The target is a WD40 repeat domain-containing protein from an unclassified Nostoc.

Target sequence: MSTLATYSEHVTCVAISPDGRTVVSGSADKTIRIWPKRILTGHSACINCVAISPDSQILVSGSDDKTINVWNLNTGEKICTLVGHTGLVLSVAFSPNGKNLVSGGDDGKIKLWDLSTKEDICTRNGHSGDVNALVFSLDGQIFISGGGDNMIKMWRIY

Starting minibinder: MRISIEDAQALAEKLTKKGYQPDIGPVDPENPNKISIAFYNKKGKPALRLFVDGDDGYVEVEELED

The two are predicted to dock like this:
Amino acid sequence: MSTLATYSEHVTCVAISPDGRTVVSGSADKTIRIWPKRILTGHSACINCVAISPDSQILVSGSDDKTINVWNLNTGEKICTLVGHTGLVLSVAFSPNGKNLVSGGDDGKIKLWDLSTKEDICTRNGHSGDVNALVFSLDGQIFISGGGDNMIKMWRIY
Amino acid sequence: MRISIEDAQALAEKLTKKGYQPDIGPVDPENPNKISIAFYNKKGKPALRLFVDGDDGYVEVEELED
Repeated sequence: MSTLATYSEHVTCVAISPDGRTVVSGSADKTIRIWPKRILTGHSACINCVAISPDSQILVSGSDDKTINVWNLNTGEKICTLVGHTGLVLSVAFSPNGKNLVSGGDDGKIKLWDLSTKEDICTRNGHSGDVNALVFSLDGQIFISGGGDNMIKMWRIY
Repeated sequence: MRISIEDAQALAEKLTKKGYQPDIGPVDPENPNKISIAFYNKKGKPALRLFVDGDDGYVEVEELED
């Protein structure tokens, strides 16, 4: 039995599934690993961020290729590609109920997505620099963004 | 010691963004369901290891030794 060659040259992001069963990593080599042995290909540039849905069924990845891919965590199959950012996708976060995704780019934009329709609902000019940190509150009523403009901003979901 | 999955995720994400390169892999090749995420500081000195195996909603944390 071969030892898994587990070491990407440059791991850029990691996620642990909420059910505690799965580790995912994204890499500058354009691949995503679902450990111990599944490799996801499809992005054409560096992976900057990964996130796993609250039900541990969906993986999302944001990339320098300006897209977000949505993957079935259990099968590794790509479900869809979310297109709309005009710059690099630097951060993604799920709402606590798993129905929405927020994403941030180096274009300073924040996008809110409806995962059932796979469409962006809303785009905001979030920061005058890149948007590299996003987190939802536990009840999903707000999220907080951090940017390269050295600002932290709070956003309410209506 | 043990921490919540949420805290383990936040810690792993923060360390990776700060430039701590994670060393990820199965703890035991014969039982690959337990995955270790090991972090070393930028000077290569050990910091900590997280064990992810799906038990009890917690992640084990172990301080790394040289």

None of these binders has been made or tested; all structures and binding effects are computed predictions.

## Variant 1

Per the model, binding after the binder edits G25E, I35R and G54E falls far below the baseline, the best design so far. No reliable pose emerges. Originally, strand residue I35 rests on target V23, W35 and P36, G25 grazes target W35, and loop residue G54 forms a backbone hydrogen bond with target G20. Burying arginine in that nonpolar patch is plausibly costly, though all three edits add charge.

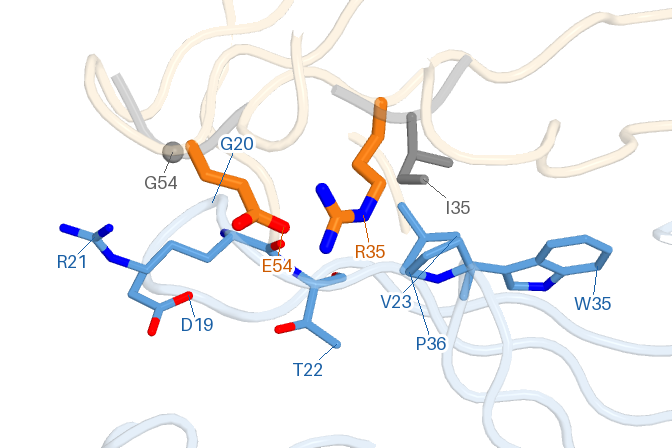
I35R and G54E on the baseline pose near target G20, V23 and W35, with old side chains gray, new ones orange and target residues blue. Throughout, dashed lines are the polar contacts of just the one model drawn; only those that persist from model to model count as bonds in the text.

## Variant 2

Carrying Q9E, K17Y and P32D, the binder is predicted to bind worse than the baseline. In helix 1, Q9 hydrogen-bonds to the backbone of target V14 and I16; glutamate, lacking the amide donor, keeps only the I16 bond. Y17 forfeits lysine's bond to target N132. These losses may outweigh a salt bridge from D32 to target K37 and new contacts with target R21.

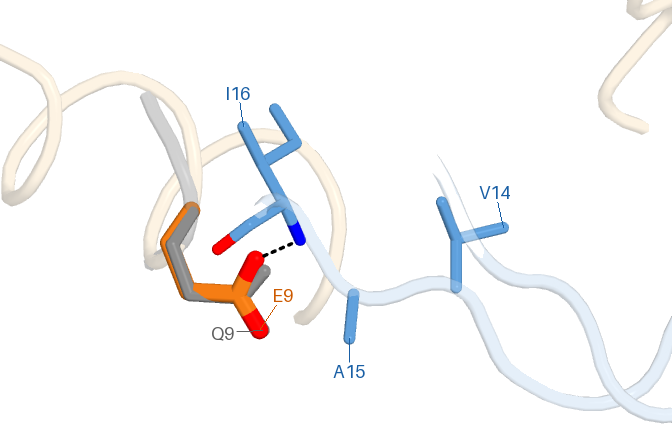
Q9E beside target V14, A15 and I16.

## Variant 3

When A8D, I24R and P29A are applied, association with the target should weaken sharply, and the binder's placement becomes uncertain. Strand residue I24 lies against target W35, helical A8 brushes target I16, and P29 has no steady partner. Charges beside those two hydrophobic target residues are a likely liability.

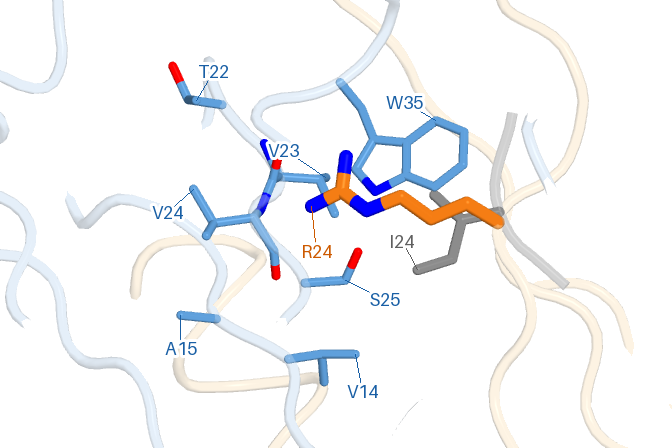
I24R on the baseline pose near target V14, S25 and W35.

## Variant 4

With A8R, D23Y and G54L, the modelled complex appears far less stable than the baseline and has no dependable pose. Arginine may crowd target I16, which the small A8 only skims. Binder D23 has no lasting contact, while G54 bonds to target G20. All three side chains grow, so the blame cannot be assigned.

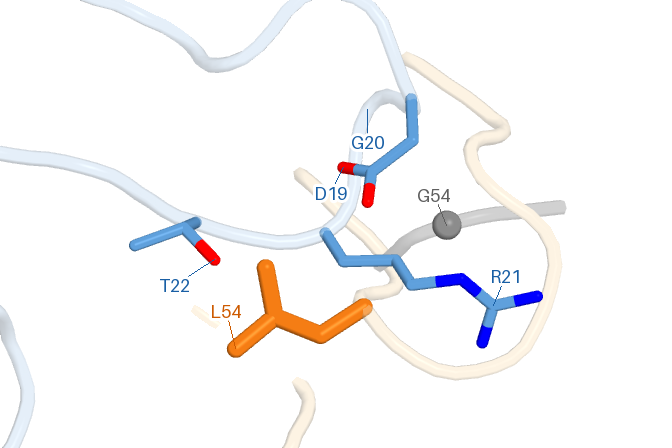
G54L on the baseline pose near target G20, R21 and T22.

## Variant 5

Predicted binding moves upward after N33Y and G54L, making this the new baseline. Both lie in loops. Y33 reaches target P36, which asparagine did not, and L54 trades glycine's hydrogen bond for packing on target R21 and T22. Added nonpolar contact probably helps, and leucine alone evidently does not explain variant 4.

The pose also shifts. Binder K17 meets target A133, V27 meets target W35, and Q21 bonds to the backbone of target V11, while binder T16 and P26 loosen from target T12 and P36.

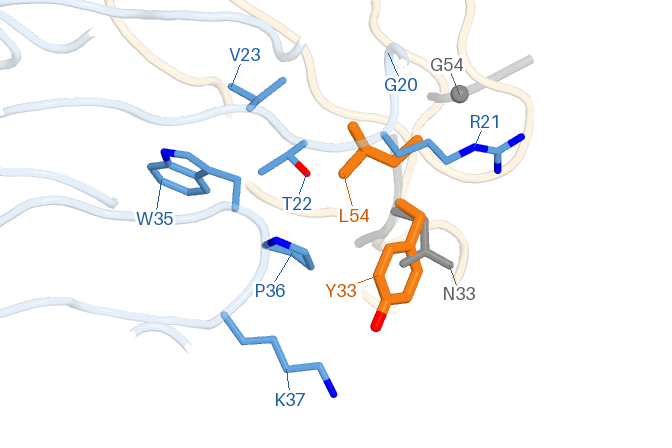
G54L and N33Y near target R21, T22 and P36, with the old binder laid onto the new pose.

## Variant 6

Carrying Q21L, L54R and G57N, the binder is expected to bind less well than the baseline. R54 makes a backbone hydrogen bond with target R21 but brings two positive charges together, a possible penalty. Binder L21 loses the bond to target V11, and N57 has no steady contact. The pose shifts, separating binder K17 and V27 from their partners.

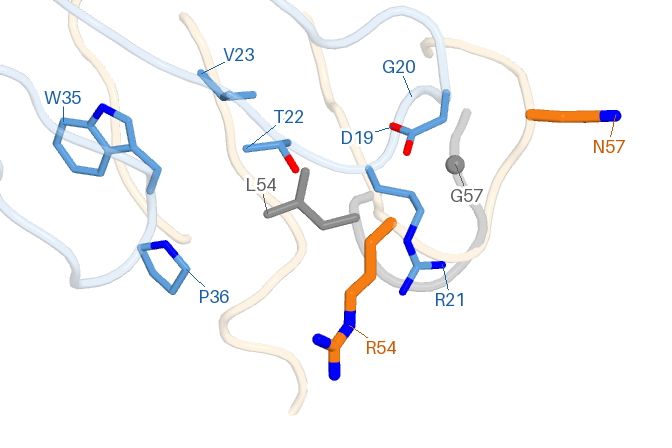
L54R and G57N near target D19, G20 and R21.

## Variant 7

With K17P, V27I and D56N, predicted binding weakens greatly. The contacts explain little: P17 still touches target A133, I27 keeps target W35 while losing P36, and N56 remains marginal to target R21. Proline lacks a backbone NH and may distort helix 1 this far along it.

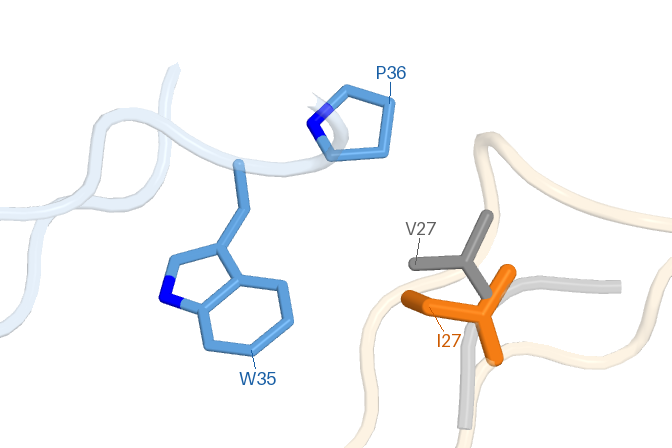
V27I beside target W35 and P36.

## Variant 8

Carrying E6R and D56K, the computed complex appears less stable than the baseline. R6, in helix 1, reaches target L138 where glutamate had no partner. K56, like the aspartate before it, only grazes target R21. The contacts do not account for the decline.

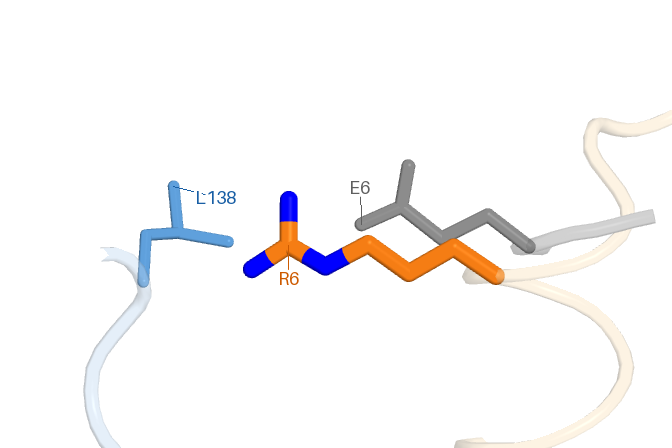
E6R beside target L138.

## Variant 9

Per the model, binding drops steeply after Q21V, D23V and L54D. D54 forms a salt bridge with target R21 but gives up leucine's packing on target T22. Neither new valine engages the target, and the shifted pose again detaches binder K17 and V27. An exposed ion pair, competing with water, may be poor compensation for lost packing.

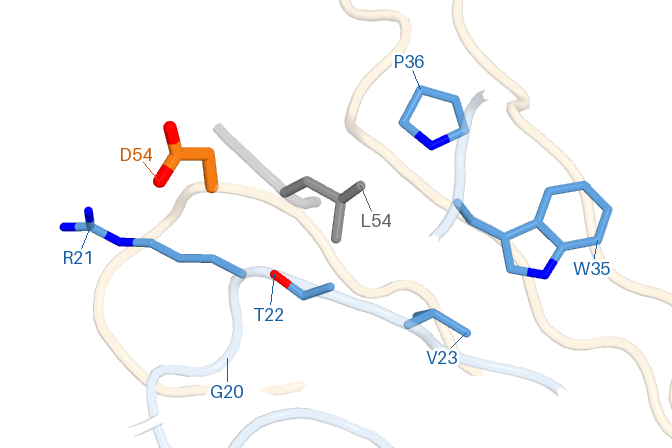
L54D near target R21 and T22.

## Variant 10

Carrying I5T, P22A and I24Q, the binder is predicted to bind far worse than the baseline, with no trustworthy pose. I5 normally covers target P18 and G20, P22 covers target V11, and I24 covers target S25 and W35. Each replacement is smaller or more polar, which probably erodes hydrophobic contact in three places.

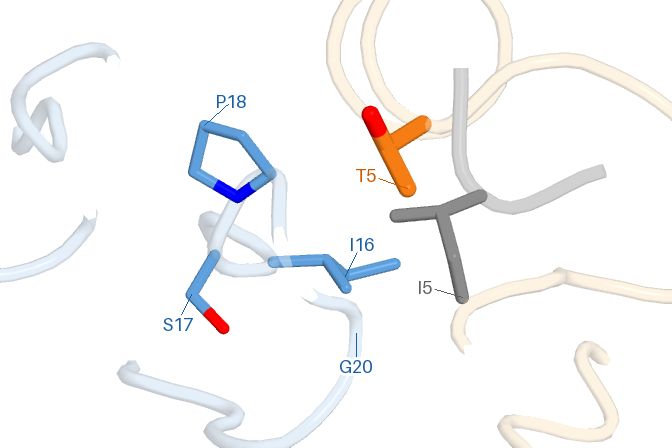
I5T near target P18 and G20.

## Variant 11

When P22N and F39Y are applied, binding should weaken markedly, and the model cannot settle on a pose. Strand residues P22 and F39 sit against target V11 and V14, respectively. Valine side chains offer no hydrogen-bonding partner, so the new amide or hydroxyl could lose water without recompense.

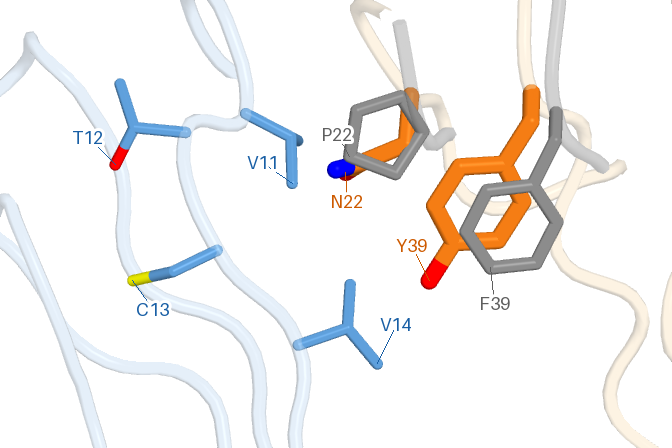
P22N and F39Y near target V11 and V14.

## Variant 12

With Q21T, I35R and L54D, the predicted complex is much less stable than the baseline, and its geometry is unresolved. The edits replace side chains that bond to target V11, cover target V23, W35 and P36, and pack against target R21 and T22. I35R and L54D each recur from earlier steep declines, implicating both without isolating either.

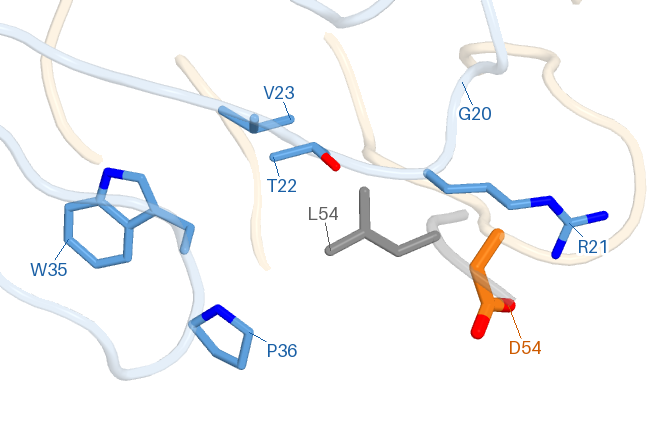
L54D on the baseline pose near target R21 and T22.

## Variant 13

Computed binding moves far downward after Q9N, T16N and V52S. N9 keeps the backbone bond to target I16 but loses A15, while binder N16 gains bonds to the backbone of target V11 and C13. Strand residue V52 packed on target I16 and V23; serine scarcely reaches the surface. The pose shifts, costing binder V27 and L54 contacts. The new hydrogen bonds apparently cannot replace nonpolar packing.

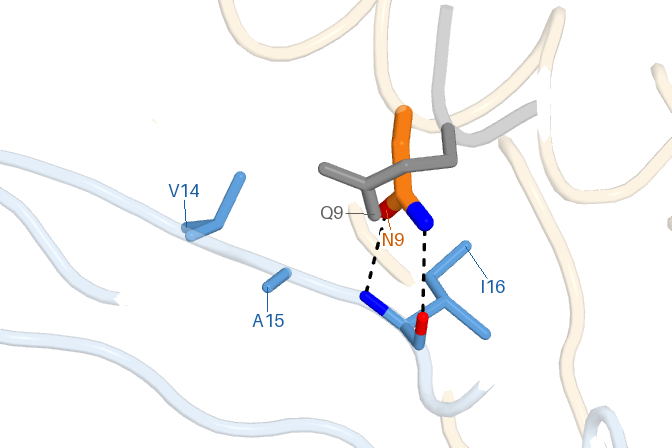
Q9N beside target V14, A15 and I16.

## Variant 14

Carrying P22M, I24S and P32L, the binder is expected to bind far more weakly than the baseline and has no convincing placement. Serine probably cannot cover target W35 as I24 does. Methionine keeps position 22 nonpolar beside target V11, but sacrifices proline's shape and rigidity. P32 had only slight contact with target P36.

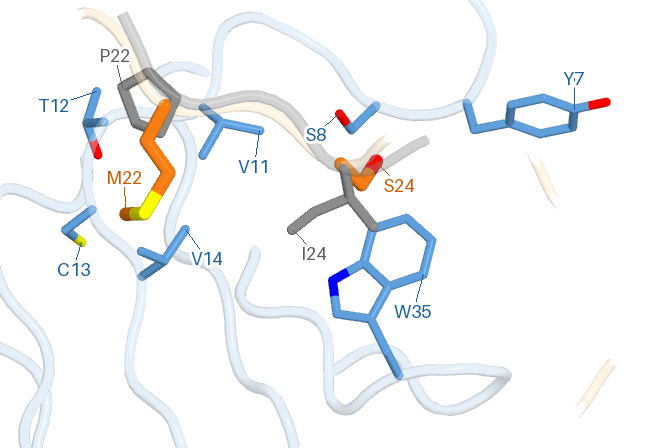
P22M and I24S on the baseline pose near target V11, V14 and W35.

## Variant 15

When I5P, E6R and L48V are applied, predicted binding strengthens, and the variant becomes the baseline. P5 preserves the packing on target P18 and G20, and proline is generally well tolerated at a helix's start. R6 adds contact with target P18, while position 48 stays clear of the target. E6R also featured in the weaker variant 8, so it cannot take the credit alone.

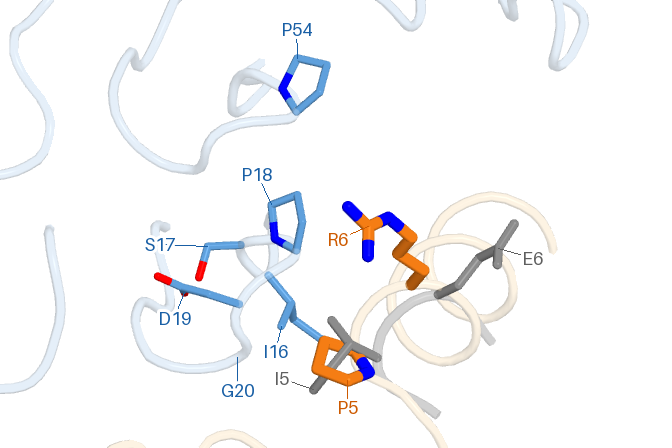
I5P and E6R near target P18 and G20.

## Variant 16

Carrying D23E, V27T and L54Q, the modelled complex appears more stable than the baseline and replaces it. Q54 retains leucine's packing on target R21 and T22, adds target V23, and hydrogen-bonds to the backbone of target V23 and W35. Its neutral amide seems well suited to those backbone groups. Binder E23 and T27 make no steady contact, so V27's packing on target W35 and P36 looks dispensable. Nearby, binder I24 gains target V14 and I35 loses target P36.

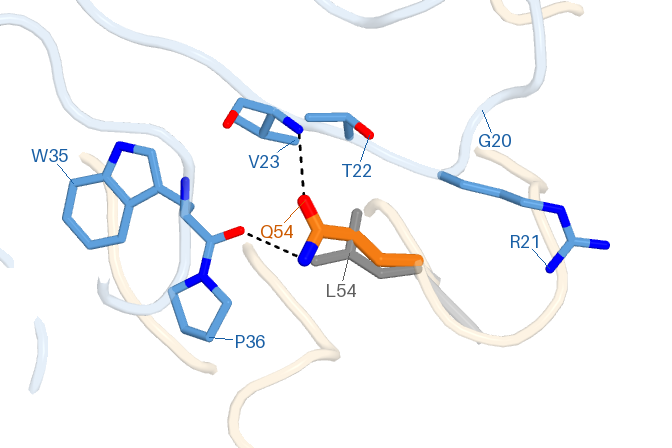
L54Q near target R21, T22, V23 and W35.

## Variant 17

Per the model, binding after Q54L, D55E and D56K moves neither up nor down, and the baseline stays. L54 packs on target R21, T22 and V23 without glutamine's hydrogen bonds. E55 keeps a backbone bond with target R21, which K56 only skims. Unless the edits offset one another, packing matters more at position 54 than those bonds do.

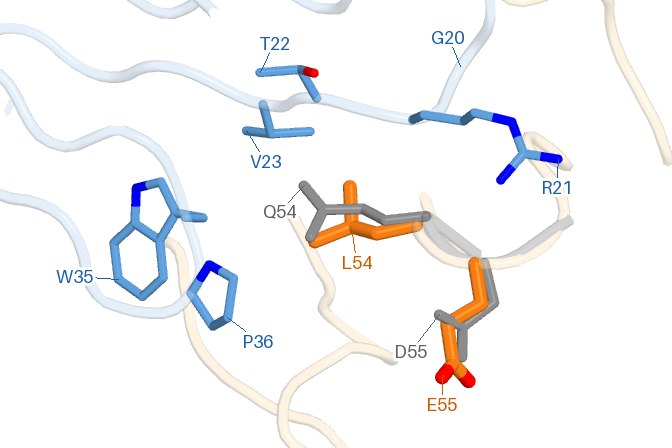
Q54L and D55E near target R21, T22 and V23.

## Variant 18

Carrying Q21R and E23S, the binder is predicted to bind like the baseline, which is retained. Binder R21 loses glutamine's bond to the backbone of target V11, and position 23 remains unengaged. That bond therefore seems to contribute little, making it an unlikely cause of the declines in variants 6, 9 and 12.

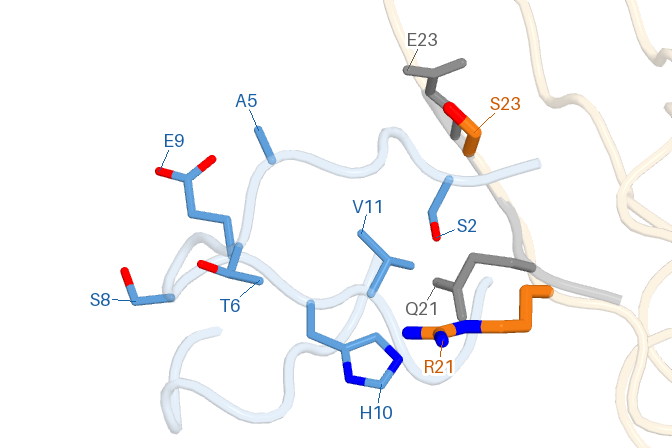
Q21R and E23S near target E9, H10 and V11.

## Variant 19

When Q9F, K17E and P26V are applied, binding should weaken severely, and no credible pose remains. Phenylalanine cannot reproduce Q9's hydrogen bonds to target V14 and I16, and may be too bulky there. The other edits alter K17, which lies on target A133, and P26, which lies on target L4; either could contribute.

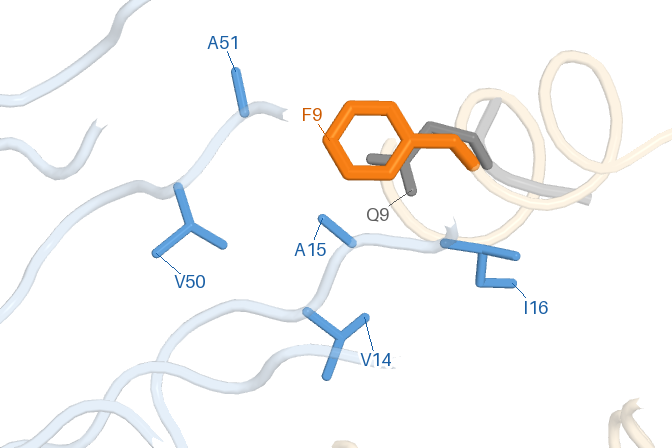
Q9F on the baseline pose near target V14, A15 and I16.

## What the target favors

The best design is variant 16, with a confidently modelled interface and predicted binding far better than the start. It carries I5P, E6R, D23E, V27T, N33Y, L48V and G54Q.

Final sequence: MRISPRDAQALAEKLTKKGYQPEIGPTDPENPYKISIAFYNKKGKPAVRLFVDQDDGYVEVEELED

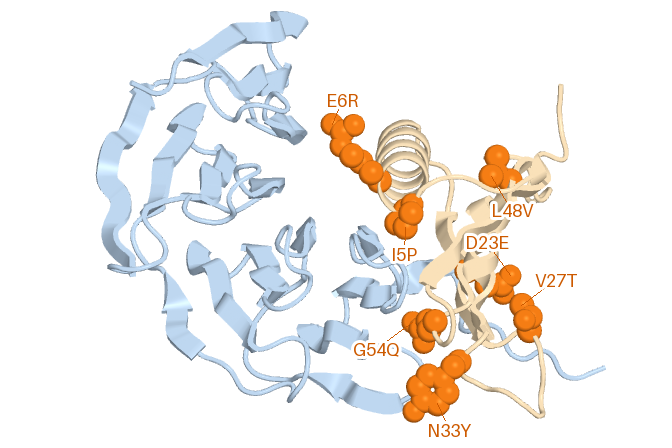
The final complex, target pale blue and binder pale orange, with side chains changed from the start as orange spheres.

The predictions favor a nonpolar strand face. Binder P22, I24 and F39 cover target V11, V14 and W35, while I35, I37 and V52 cover target I16, V23 and W35. Helix 1 contributes Q9, whose amide bonds to the backbone of target V14 and I16, and K17 against target A133. At the edges, rings suit the target's prolines: binder P5 on P18, and binder P32 and Y33 on P36. Position 54 favors an uncharged side chain, glutamine or leucine, that can lie along target R21 to V23.

Because edits always come in groups, individual preferences remain inferences. The predictions argue against charged or polar substitutions in the nonpolar face, charge at position 54, enlarging or charging A8, and replacing Q9, K17 or P22. Binder positions 21 and 23 look more forgiving, and an extra salt bridge or hydrogen bond is seldom predicted to repay lost packing.